Interviewer: What chemical problem does this site pose?

Designer: The target, an EfeO-type cupredoxin-like domain-containing protein from Archangium, presents strands and loops where nonpolar side chains lie among acidic ones and exposed backbone. A binder must cover the greasy parts while satisfying the polar groups. Every structure here, and every gain, loss or lack of change, is computed rather than measured.

Interviewer: The target sequence is: MKTLLMGALTALTLAAAPAQKSGVRTVEITVTSKGFEPANVTVKAGHTVRLVITRKTAKTCATEIILDDLGINQPLPLDTPVTLEFTPSESGTLRYACAMDHIGGIVTIQ

The starting minibinder, 86 residues long, is: GRYRVEVEALPYQNRPPQKIESVEVEILDPEAKNGRRRVRLLVRLKGADGDPVEERLNLVVGQPLVWTVPQDGKVLLVRVTLEEEN

How do they meet?

Designer: The binder's fifth strand hydrogen-bonds to target Gln74, Thr83 and Glu85, and its fourth to target Leu70 and Asn73. Binder Leu57 and Leu65 rest against target Ile72. Each trial is compared with the reference, the best design so far.

Interviewer: What does the binder edit p.Val75Leu do?

Designer: The variant is predicted to bind far worse. Binder Val75, on the sixth strand, only grazes target Thr80. Leucine yields no reliable pose, and that faint contact doesn't explain so large a loss.

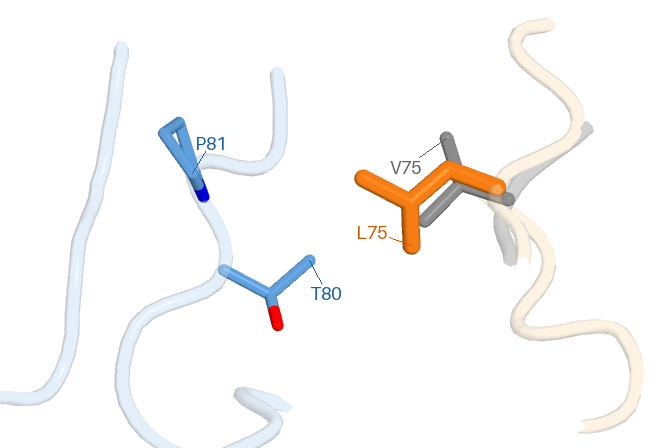
The p.Val75Leu edit is overlaid on the reference pose near target Thr80 and Pro81, with the old side chain gray, the new orange and target residues blue. These views use one predicted model apiece and draw its polar contacts as dashes; the text follows the consensus of the predictions, so the two can differ.

Interviewer: And p.Gln63Arg?

Designer: It is predicted to bind much more weakly. The binder's loop glutamine lies against target Thr87. Arginine's length or charge may not suit that spot, but the complex is too uncertain to tell.

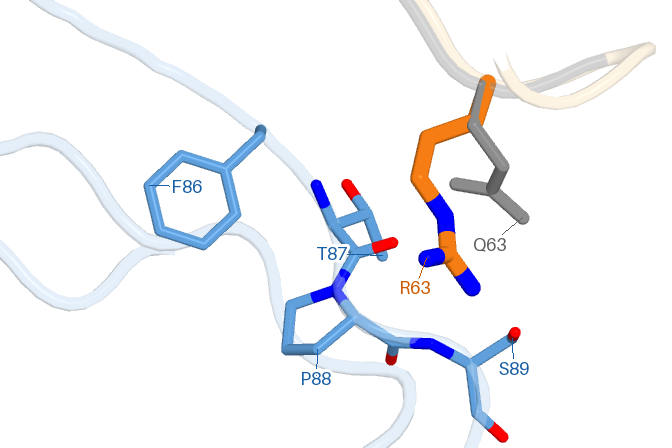
The p.Gln63Arg edit is overlaid on the reference pose near target Thr87 and Ser89.

Interviewer: What about p.Gln13Met, p.Leu65His and p.Val66Arg together?

Designer: That design is predicted to bind far worse, with no dependable placement. In the reference, binder Gln13 brushes target Pro81, binder Leu65 covers target Ile72, and binder Val66 pairs backbones with target Glu85. Polar histidine may spoil the nonpolar packing, though no edit is isolated.

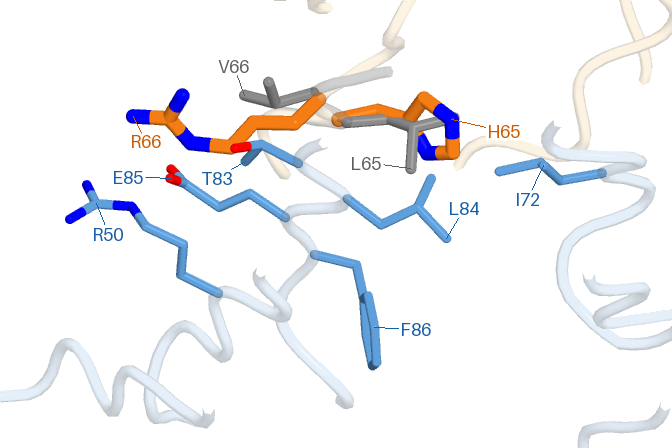
The p.Val66Arg and p.Leu65His edits are overlaid on the reference pose near target Ile72 and Glu85.

Interviewer: How do p.Gln13Asp, p.Thr68Arg and p.Pro70Trp fare?

Designer: Together they give a design predicted to bind much more weakly. Binder Thr68 hydrogen-bonds to target Gln74 and Thr83, while binder Pro70 meets target Pro75 and Pro77. Bulkier replacements might crowd this stretch, but no trustworthy pose emerges to test that.

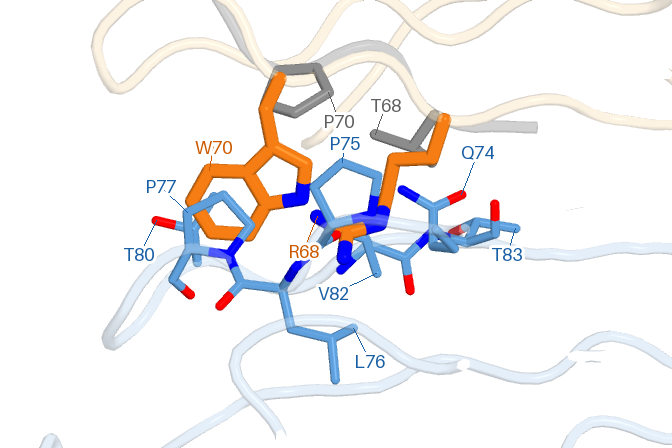
The p.Thr68Arg and p.Pro70Trp edits are overlaid on the reference pose near target Gln74, Pro77 and Val82.

Interviewer: What happens with p.Val66Thr?

Designer: This variant is predicted to bind better and becomes the reference. Both residues pair backbones with target Glu85 and lie against it. Threonine keeps valine's strand-friendly branching and adds a hydroxyl. The pose shifts, but this residue's unchanged contacts don't explain the gain.

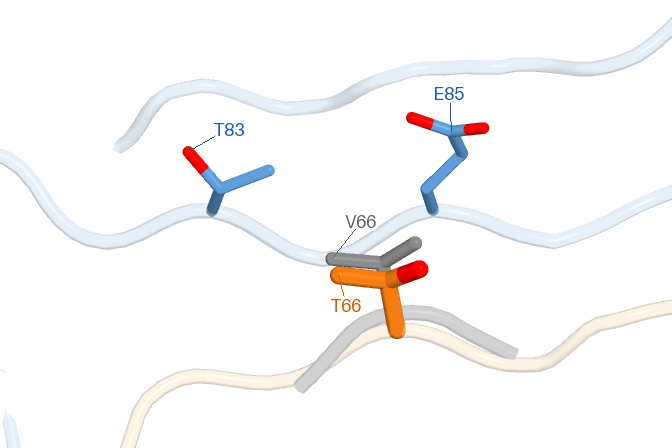
The p.Val66Thr edit appears beside target Thr83 and Glu85.

Interviewer: And p.Glu55Gln?

Designer: It is predicted to bind more tightly, and the edit is kept. In the current reference, this fourth-strand glutamate only skims target Gly71 and Asn73. Glutamine hydrogen-bonds to that asparagine in a shifted pose. Its amide can donate as well as accept, and shedding negative charge may help near an acidic surface.

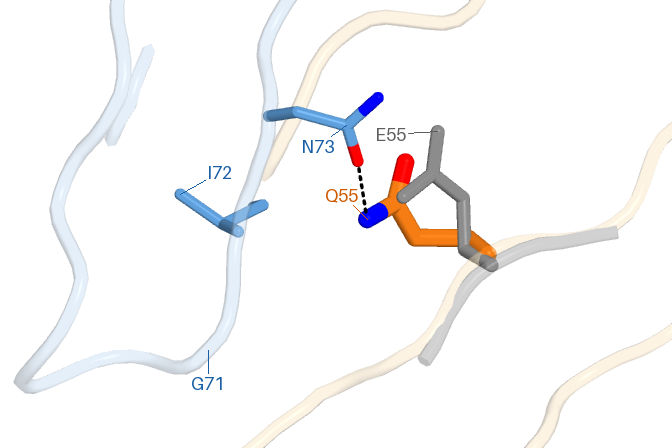
The p.Glu55Gln edit appears near target Gly71 and Asn73, with the old binder overlaid on the new pose.

Interviewer: What of p.Gly1Leu, p.Ala9Ile and p.Pro64Trp?

Designer: The combination is predicted to bind far worse. Binder positions 1 and 9 make no lasting target contact. At loop position 64, tryptophan replaces glancing contacts with packing against target Thr48 and Glu85. Binder Gln55 and Leu65 also gain packing, so the contacts don't account for the loss.

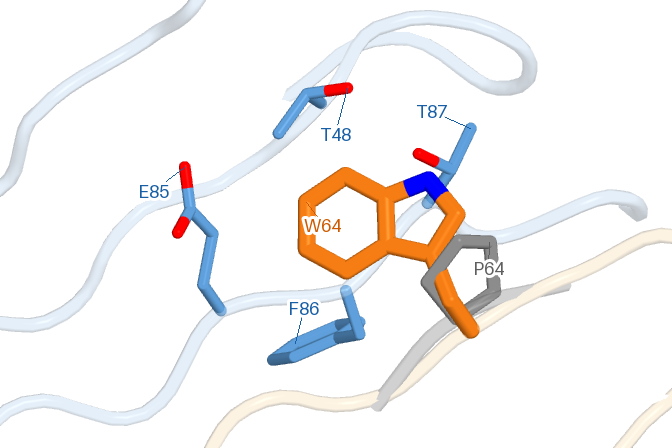
The p.Pro64Trp edit appears with target Thr48 and Glu85.

Interviewer: What does p.Thr68Trp do?

Designer: With it, the design is predicted to bind much more weakly. Tryptophan keeps the backbone bond to target Gln74 and reaches target Pro77 and Thr80, but loses the hydrogen bonds to target Thr83. The pose moves, and binder Pro70 leaves target Pro75 and Pro77. The large ring probably disrupts the strand pairing.

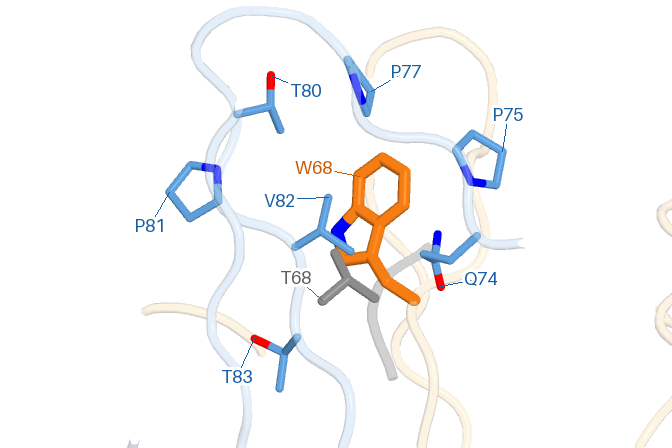
The p.Thr68Trp edit appears among target Pro77, Thr80, Val82 and Thr83.

Interviewer: How about p.Gly1Ser, p.Pro30Val and p.Pro70Phe?

Designer: This design is predicted to bind better, and all three edits carry forward. Binder positions 1 and 30 have no stable target contact. As the pose shifts, position 70 trades target Pro75 for Thr80 and Val82 while keeping Pro77. An aromatic ring plausibly suits that largely nonpolar patch, though its contribution isn't isolated.

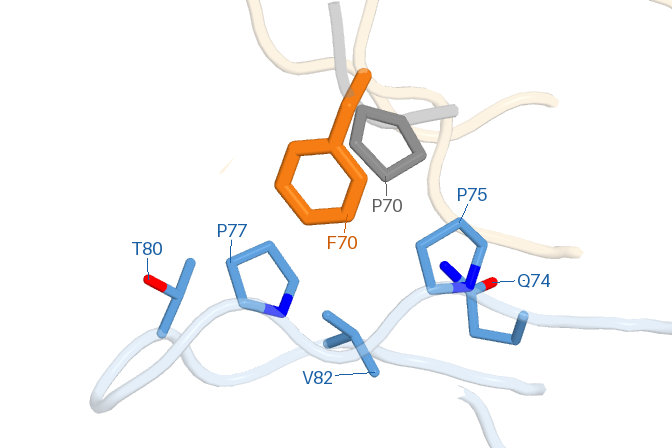
The p.Pro70Phe edit appears near target Pro77, Thr80 and Val82, with the old binder overlaid on the new pose.

Interviewer: And p.Leu10Phe, p.Pro17Ser and p.Leu65Tyr?

Designer: That variant is predicted to bind far worse. The pose changes, and binder position 65 keeps target Phe86 but leaves Ile72 for Leu70. Binder Phe10 picks up target Ala15, Ala17 and Pro18, binder Tyr12 gains contacts, and binder Ser17 stays unengaged. Leucine may fit between target Ile72 and Phe86 better than tyrosine, but the other edits could matter.

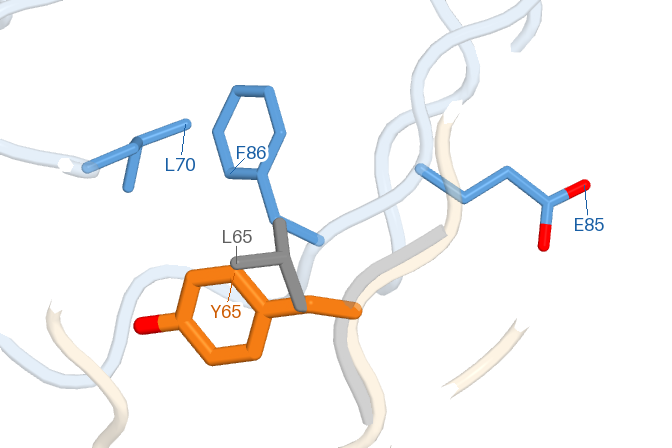
The p.Leu65Tyr edit appears near target Leu70 and Phe86, with the old binder overlaid on the new pose.

Interviewer: What comes of p.Asn34Lys?

Designer: It is predicted to bind about as well, so the reference stands. The binder's loop asparagine hardly reaches target Glu90, whereas lysine forms a salt bridge with it. The cost of taking water from both charges may offset their attraction.

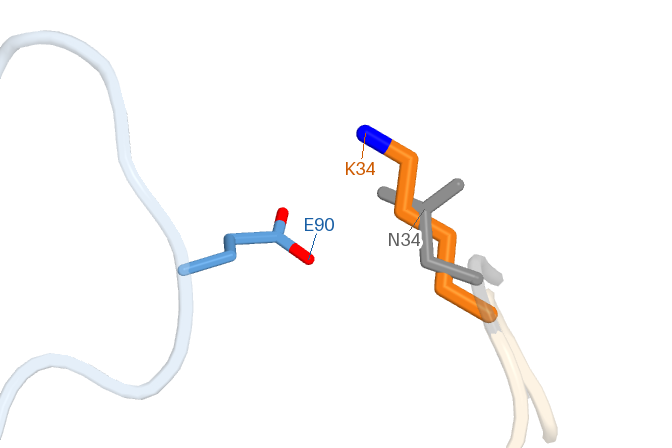
The p.Asn34Lys edit appears beside target Glu90.

Interviewer: What about p.Thr66Val?

Designer: Predicted binding is essentially unchanged, and threonine stays. Contacts with target Glu85 persist, although binder Thr68 loses its packing against target Val82 and its backbone pairing with target Thr83. Threonine's earlier advantage seems to depend on the surrounding design.

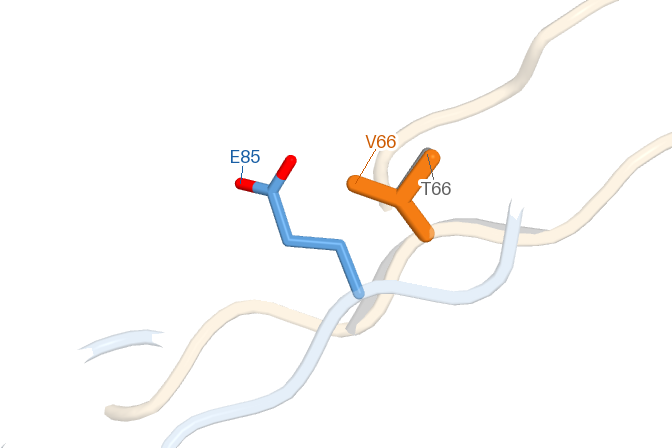
The p.Thr66Val edit appears beside target Glu85.

Interviewer: And p.Asn14Asp?

Designer: The variant is predicted to bind about the same and isn't kept. The pose shifts, but neither residue at this binder loop position holds on to the target.

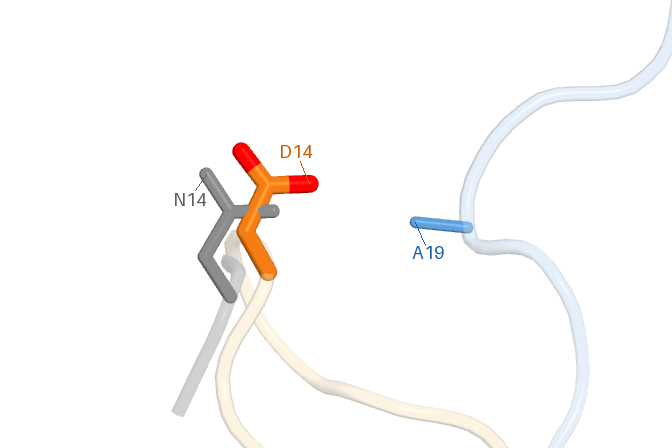
The p.Asn14Asp edit appears with target Ala19, with the old binder overlaid on the new pose.

Interviewer: How do p.Asn14Thr, p.Arg56Asn and p.Leu77Tyr fare?

Designer: The result is predicted to bind much more weakly. Binder position 14 remains unengaged, 56 still grazes target Leu70 through Ile72, and 77, on the sixth strand, still meets target Thr83. The pose shifts, and binder Thr68 loses the same contacts as with p.Thr66Val. That loss is tolerated there, so it can't alone explain this outcome.

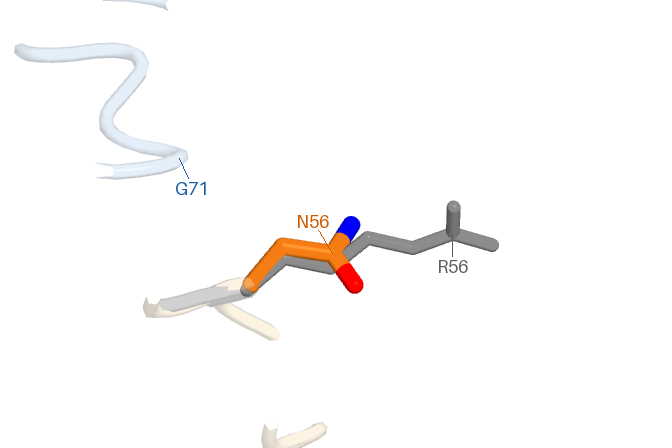
The p.Arg56Asn edit appears near target Gly71, with the old binder overlaid on the new pose.

Interviewer: What does p.Leu10Ile do?

Designer: It leaves predicted binding about level and isn't adopted. Neither isomer, on the binder's first strand, makes a persistent target contact.

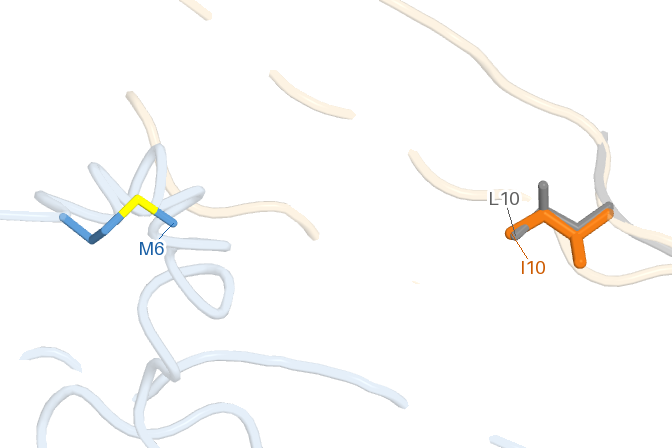
The p.Leu10Ile edit appears with target Met6.

Interviewer: And p.Glu8Asp?

Designer: This design is predicted to bind much like the reference, which stays. The edit shortens a first-strand side chain and keeps its charge. The pose moves, but neither acid steadily engages the target.

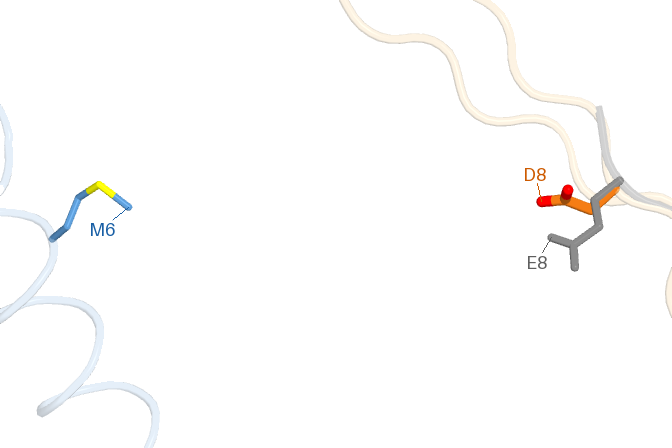
The p.Glu8Asp edit appears with target Met6, with the old binder overlaid on the new pose.

Interviewer: What about p.Tyr12Phe, p.Arg36Ala and p.Leu65Glu?

Designer: That combination is predicted to bind far worse, without a credible pose. Binder Tyr12 loses the hydroxyl that probably bonds to target Pro81's backbone, and binder Arg36 loses the charge that pairs with target Glu90. Glutamate puts a charge where leucine meets target Ile72 and Phe86. Any of these could contribute.

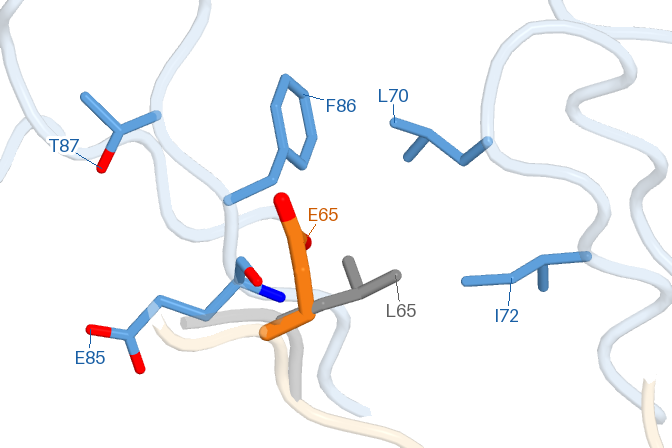
The p.Leu65Glu edit is overlaid on the reference pose near target Ile72 and Phe86.

Interviewer: Which design is best overall?

Designer: The one carrying p.Gly1Ser, p.Pro30Val, p.Glu55Gln, p.Val66Thr and p.Pro70Phe. It is predicted to bind far better than the start, with a confidently modelled interface.

Its sequence is: SRYRVEVEALPYQNRPPQKIESVEVEILDVEAKNGRRRVRLLVRLKGADGDPVEQRLNLVVGQPLTWTVFQDGKVLLVRVTLEEEN

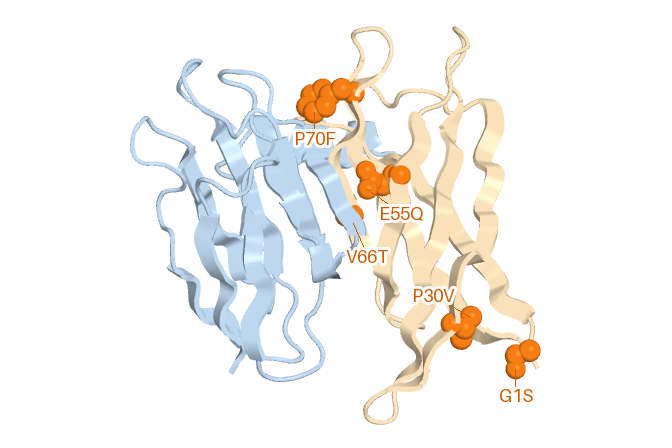
The final complex shows the target in pale blue and the binder in pale orange, with side chains that differ from the start as orange spheres.

Interviewer: So what does this target want from a binder?

Designer: The predictions favor backbone pairing flanked by nonpolar packing. Binder Asn58, Thr66 and Thr68 pair with target Leu70, Glu85 and Thr83, respectively. Position 68 favors threonine over tryptophan, while 66 accepts threonine or valine in the final design. Leucines at binder 57 and 65 cover target Ile72, and phenylalanine at 70 appears to suit target Pro77, Thr80 and Val82.

Around these, binder Tyr12 hydrogen-bonds to target Pro81, binder Arg36 bridges to target Glu90, and binder Gln63 and Leu77 rest on target Thr87 and Thr83. Glutamine is favored over glutamate at binder 55, though its hydrogen bond isn't among the final contacts.

The predictions argue against arginine at binder 63, tryptophan at 68 and leucine at 75. They also discourage histidine, tyrosine or glutamate at 65, less certainly because each comes with other edits. Extra contacts alone don't ensure tighter predicted binding.